The target is the ATP synthase epsilon chain from Planctomycetota.

Target sequence: MADLRLVLVTPEKTLFDRPVASLQVPLFDGGAGVYPGRAPLVGRLGAGVLRLRGAGGESESYFIDGGFVQVKGPVVSVLTNSAVECGQISRRVAQQQLSAVLAERAALDEEYRSKARRIETARRRLQAAGRE

Starting binder, a nanobody numbered sequentially along its chain: QVQLVESGGGLVQAGGSLRLSCAASGSISNILAMGWYRQAPGKQRELVAAILFNDNPLYADSVKGRFTLSRDNAKNTVYLQMNSLKPEDTAVYYCNVELGDSYWGQGTQVTVSS

All structures and binding outcomes here are computed rather than measured.

Does G100H, in the binder's CDR3, leave the affinity of the starting design intact?

Prediction: Yes, affinity is about the same. A flexible glycine gives way to a polar ring, but neither version is placed reliably on the target, so there are no contacts to compare. The starting design remains the baseline, the best design so far.

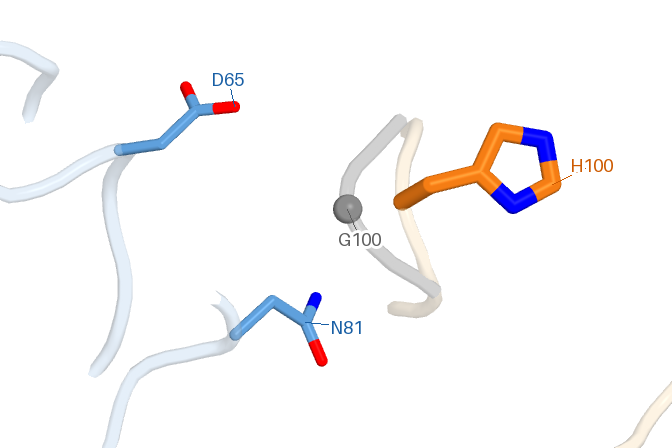
Binder replacement G100H with target D65 and N81, showing the old side chain in gray, the new one in orange and the target residues in blue. In every panel, a dashed line is a polar contact in that particular model; only those that persist from model to model count as bonds in the text.

Is pairing L32Y in CDR1 with L52N in CDR2 likely to be harmful to binding?

Prediction: Yes, likely harmful. One leucine becomes a larger aromatic residue and the other a polar amide. Losing aliphatic surface may matter, but with no trustworthy model of either complex, neither replacement can be singled out.

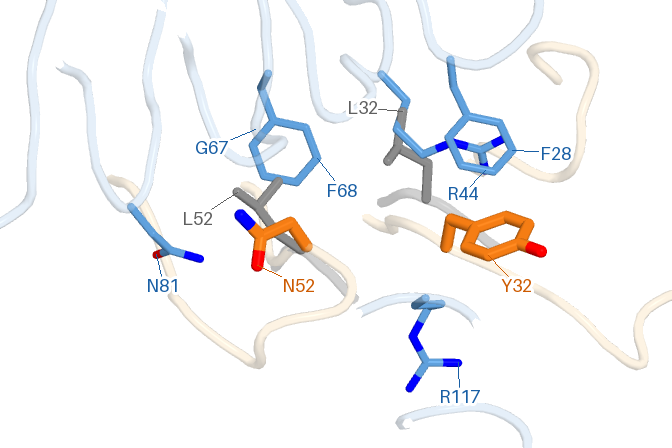
Binder replacements L32Y and L52N, with the old binder laid onto the new pose, beside target F28, R44, G67, F68, N81 and R117.

Quick sanity check on L32N in CDR1 with F53V in CDR2: gain, loss, or wash?

Prediction: Loss. Both replacements remove hydrophobic surface from the binder, one by adding polarity and the other by giving up an aromatic ring. That is a possible cause, although where the binder sits is still uncertain.

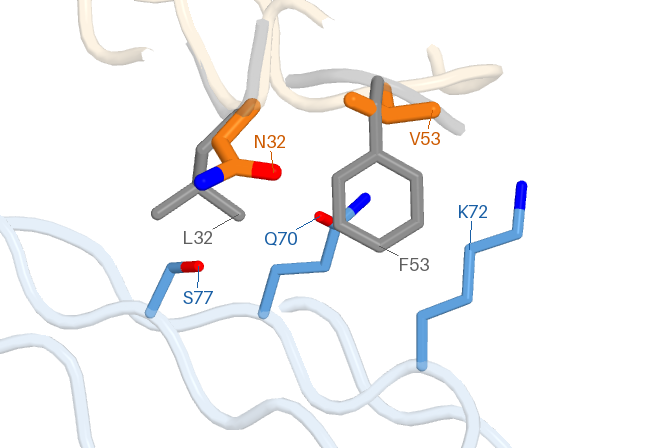
Binder replacements L32N and F53V, with the old binder laid onto the new pose, beside target Q70, K72 and S77.

How would N30W in CDR1, together with N56T in CDR2, change the interaction with the target?

Prediction: It would weaken it. The binder trades two asparagines for a bulky indole and a small, branched alcohol. There are no dependable contacts to explain the result.

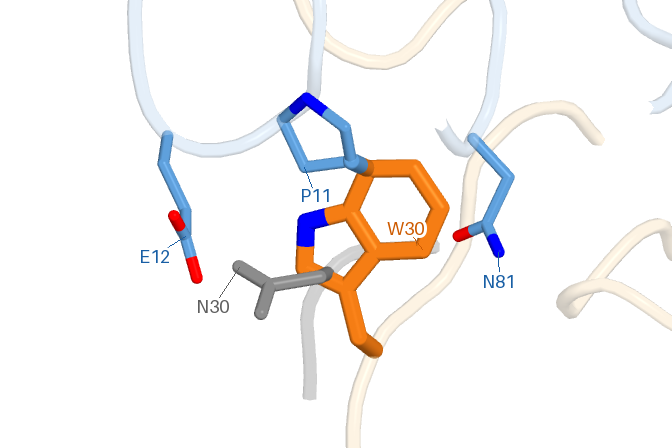
Binder replacement N30W with target P11, E12 and N81.

Is the design carrying N30V and N54H predicted to be an improvement on the baseline?

Prediction: No, a step backward. CDR1 receives a branched hydrophobic residue and CDR2 an imidazole ring, each in place of an amide. The binding mode stays unresolved, and either replacement could be responsible.

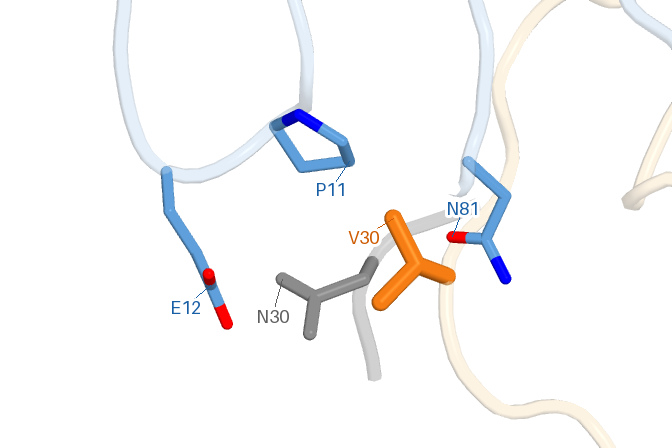
Binder replacement N30V with target P11, E12 and N81.

Does N30E on its own leave the binder's affinity intact?

Prediction: No, affinity drops. This design isolates binder position 30, where a longer, negatively charged side chain fares worse than asparagine. Without a reliable placement, the effects of length and charge cannot be told apart.

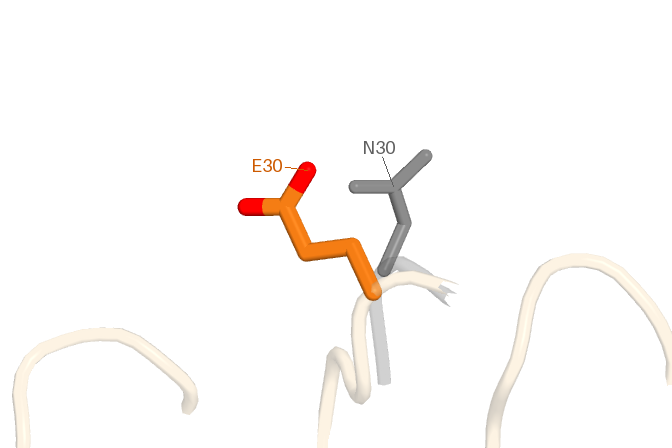
Binder replacement N30E, with the old binder laid onto the new pose and no target residue close enough to draw.

Is N30A combined with L52E likely to harm binding?

Prediction: Yes, likely harmful. Alanine strips the amide from binder position 30, while glutamate puts a charge in place of a CDR2 leucine. The models again offer no firm contacts, and the starting design is still the baseline.

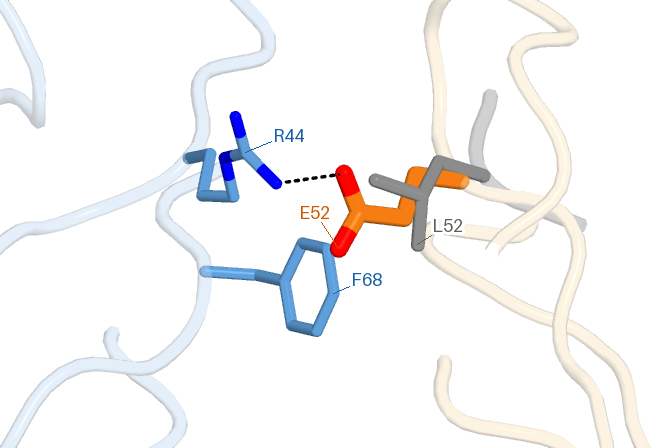
Binder replacement L52E, with the old binder laid onto the new pose, beside target R44 and F68.

Quick check on N56M in CDR2 with L99K and G100H in CDR3: gain, loss, or wash?

Prediction: Gain. For the first time, the modelled binder takes a well-defined position. Its M56 rests against target Q70, its K99 makes a backbone hydrogen bond to target N81, and its H100 grazes that same asparagine.

Methionine's long, flexible side chain may suit packing along a glutamine, whereas a backbone bond says little about the value of lysine's charge. G100H alone is neutral, which suggests that at least one of the other replacements is needed, but the credit belongs to the set. All three enter the new baseline.

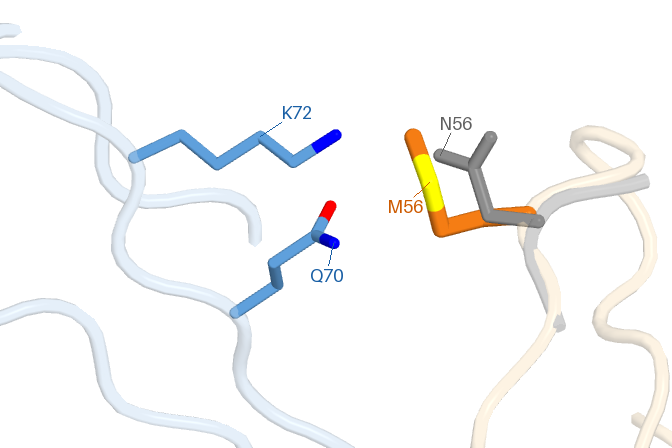
Binder replacement N56M with target Q70 and K72.

How would L52V, F53V and N54F, side by side in CDR2, change the interaction with the target?

Prediction: They would weaken it greatly. In the baseline, binder L52 lies against target F68 and L79, binder F53 covers target V9, T10, P11 and L79, and binder N54 also meets L79. After the replacements, the binder has no clear placement. The smaller valines probably cover this largely hydrophobic patch poorly, and the new phenylalanine may crowd it, though these effects are not separated.

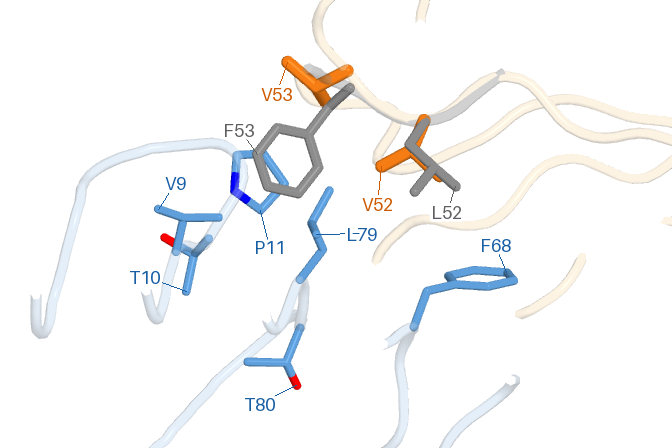
Binder replacements F53V and L52V, with the variant laid onto the earlier design's pose, beside target V9, T10, P11, F68, L79 and T80.

Would you expect the design with I31V, L52Q and F53N to improve on the baseline?

Prediction: No, a large step backward. Binder I31 only brushes target P11 in the baseline, while binder L52 and F53 between them cover the patch around target P11, F68 and L79. The new design loses its defined position. Turning two hydrophobic contacts polar is a plausible cause, although I31V may contribute too.

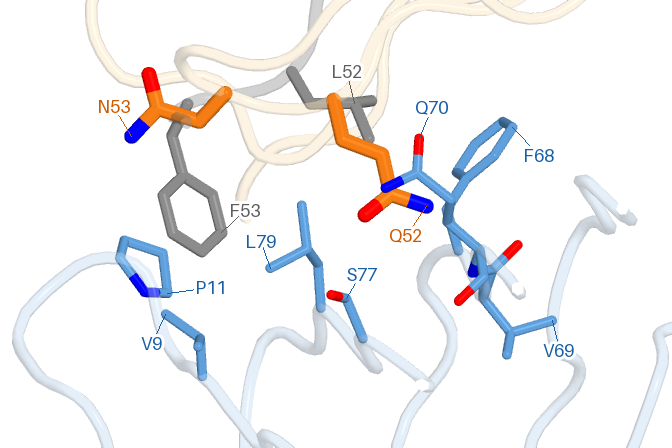
Binder replacements F53N and L52Q with target V9, P11, F68, V69, Q70, S77 and L79.

Does E98L, in CDR3, leave the binder's affinity intact?

Prediction: No, affinity drops. Binder E98 makes only glancing contact with target R44, yet with leucine there the complex is no longer modelled with confidence. So light a contact hardly explains the loss, but the position may prefer a polar or acidic group.

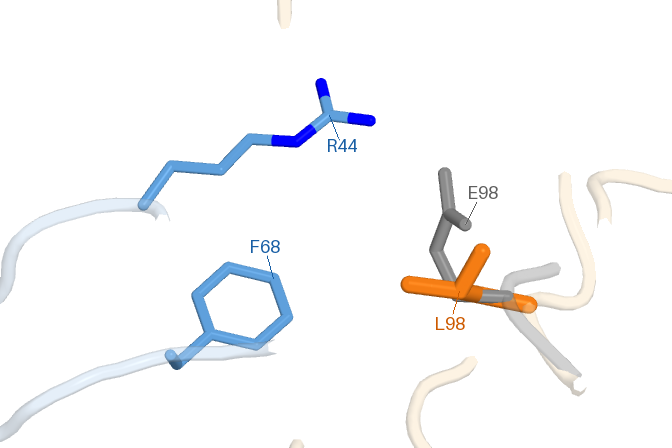
Binder replacement E98L with target R44 and F68.

Is L52Q by itself likely to be harmful to binding?

Prediction: Yes, likely harmful. The glutamine still lies against target F68 and L79, as the leucine does, and binder L32 even picks up a contact with target P11. Keeping the same neighbors is evidently not enough. An amide pays a price for leaving water, and these two hydrophobic side chains probably give it little in return.

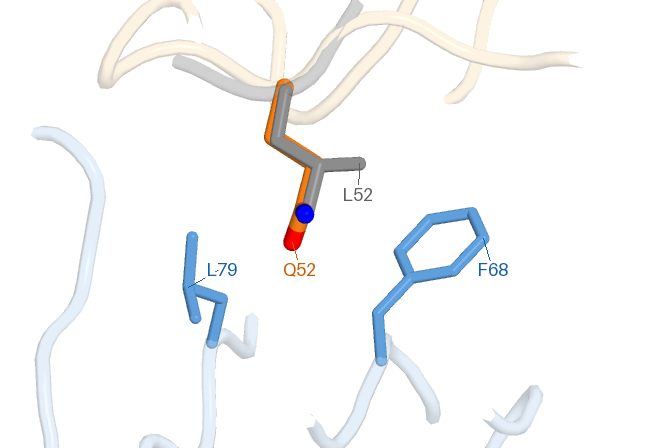
Binder replacement L52Q with target F68 and L79.

Quick sanity check on I31Y and L32I in CDR1 with L58F in CDR2: gain, loss, or wash?

Prediction: Loss. Binder Y31 merely skims target P11, just as isoleucine does. At binder position 32, isoleucine keeps target F68 and T80 but exchanges L79 for N81. At binder position 58, phenylalanine keeps target V42 and loses F68. The original leucines may fit the hydrophobic surface better by shape, although no single replacement can be blamed.

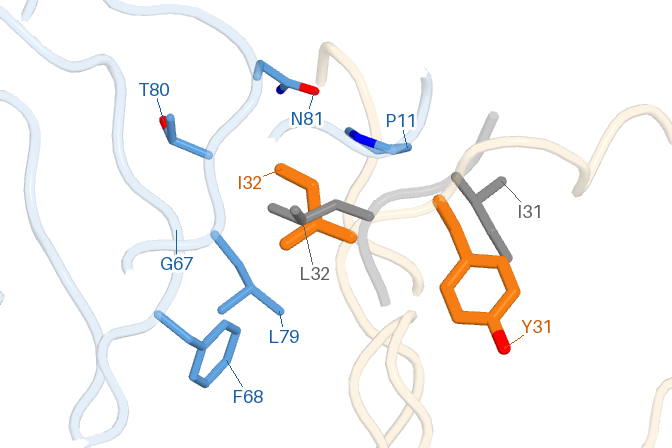
Binder replacements L32I and I31Y with target P11, G67, F68, L79, T80 and N81.

How would I31Q with L52V change the interaction with the target?

Prediction: It would weaken it. In the baseline, binder I31 lightly touches target P11 and binder L52 sits against target F68 and L79; with the replacements, the placement becomes uncertain. Valine is hydrophobic but shorter than leucine, so reach may matter at position 52. The polar glutamine at position 31 could also carry a cost.

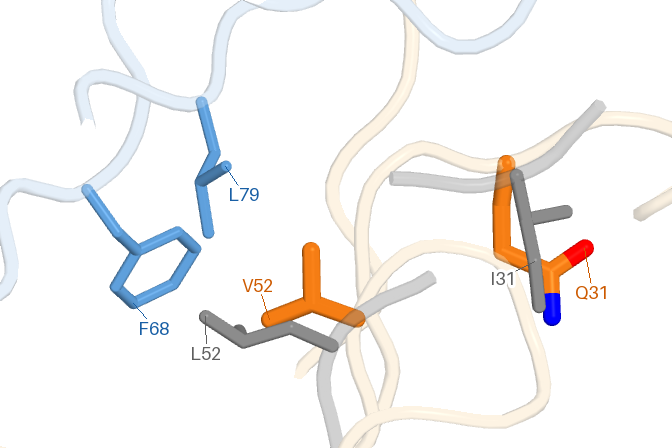
Binder replacements L52V and I31Q with target F68 and L79.

Is the N54S design predicted to be an improvement on the baseline?

Prediction: No, a step backward. Binder N54 packs against target L79, which the smaller serine scarcely reaches. A new contact between binder A50 and target F68 does not make up the difference. Since asparagine and serine are both polar, the amide's extra reach is a likely advantage.

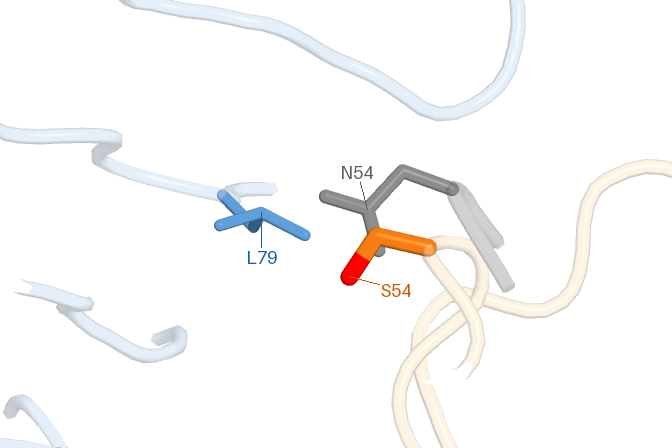
Binder replacement N54S with target L79.

Does E98D leave the binder's affinity where it is?

Prediction: No, affinity actually increases, and by a large margin. Where binder E98 only grazes target R44, D98 forms a hydrogen bond to target N81. The backbone hydrogen bond to N81 passes from binder K99 to H100, and over in CDR2, binder N54 gains a hydrogen bond to target Q70.

Aspartate carries the same charge on a side chain one methylene shorter, so geometry is the likely explanation. It seems to hold its carboxylate where the target's amide can donate a bond, something leucine's side chain cannot offer at all. E98D joins the baseline.

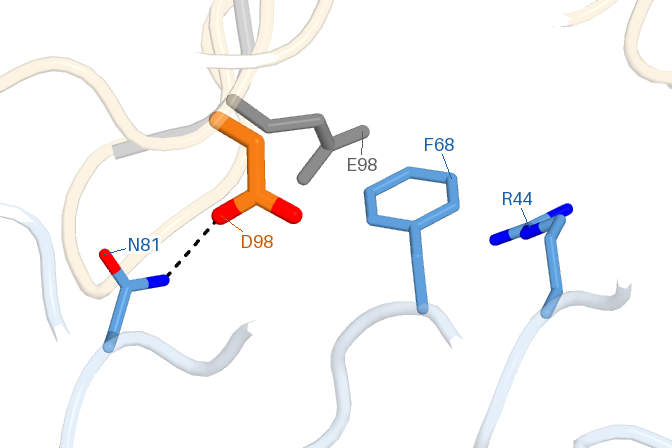
Binder replacement E98D with target R44, F68 and N81.

Is I31V alone likely to be harmful to binding?

Prediction: Yes, likely harmful. Both isoleucine and valine make only faint contact with target P11, so the contacts do not explain the loss. The extra carbon might help support the shape of CDR1, but that is conjecture. The baseline keeps I31.

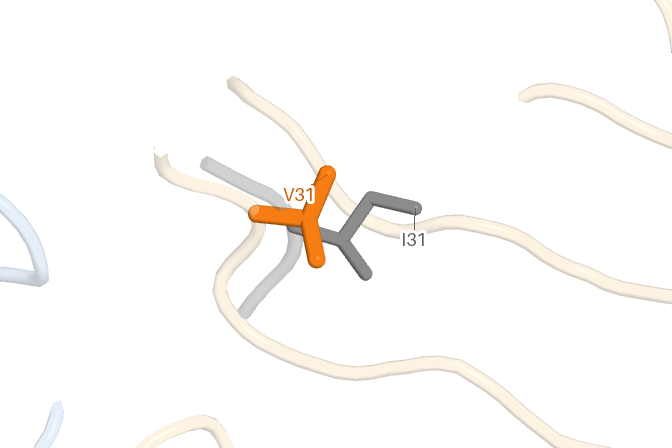
Binder replacement I31V, with no target residue close enough to draw.

Quick check on P57I in CDR2 with S102Q in CDR3: gain, loss, or wash?

Prediction: Gain. Binder position 57 has no consistent contact with the target as either proline or isoleucine, and binder position 102 just brushes target R117 as either serine or glutamine. The contacts therefore leave the improvement unexplained. Removing proline's constraint might let CDR2 settle more comfortably, but neither replacement is tested alone. Both are carried forward.

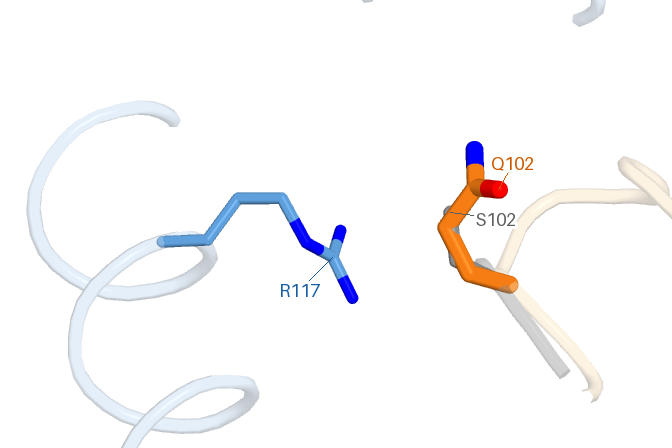
Binder replacement S102Q with target R117.

This last design is the best overall. It carries N56M, P57I, E98D, L99K, G100H and S102Q, has a confidently modelled interface, and is predicted to bind far better than the starting nanobody.

Final sequence: QVQLVESGGGLVQAGGSLRLSCAASGSISNILAMGWYRQAPGKQRELVAAILFNDMILYADSVKGRFTLSRDNAKNTVYLQMNSLKPEDTAVYYCNVDKHDQYWGQGTQVTVSS

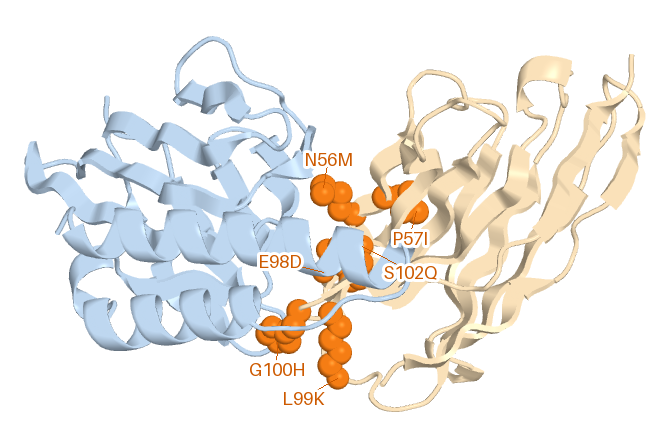
The whole final complex, with the target in pale blue, the binder in pale orange and the side chains that differ from the start as orange spheres.

What, then, does this target want from a binder? The predictions favor well-fitted hydrophobic cover for target F68 and L79. Binder L32 and L52 touch both, binder A33 and L58 add to the cover of F68, and the aromatic binder F53 spans from target L79 to V9, T10 and P11.

Around that center, they favor polar groups of suitable length: aspartate at binder position 98 to bond with target N81, alongside the backbone bond from binder H100, and asparagine at binder position 54 to bond with target Q70. Binder M56 lies against target V42 and Q70, and binder N30 against target P11 and E12. The model also shows binder Y37 and L47 meeting target R44, and salt bridges from binder R45 to target E110 and from binder D101 to target R117, though no design tests these.

The predictions argue against glutamine at binder position 52, leucine or the longer glutamate at 98, serine at 54, valine at 31 and glutamate at 30. Designs that replace binder L32, F53 or L58 also fare worse, always in combination with other replacements. The largest predicted losses come from designs that change L52 and F53 together, so the favored course is to preserve that hydrophobic pair and refine the hydrogen bonds around it.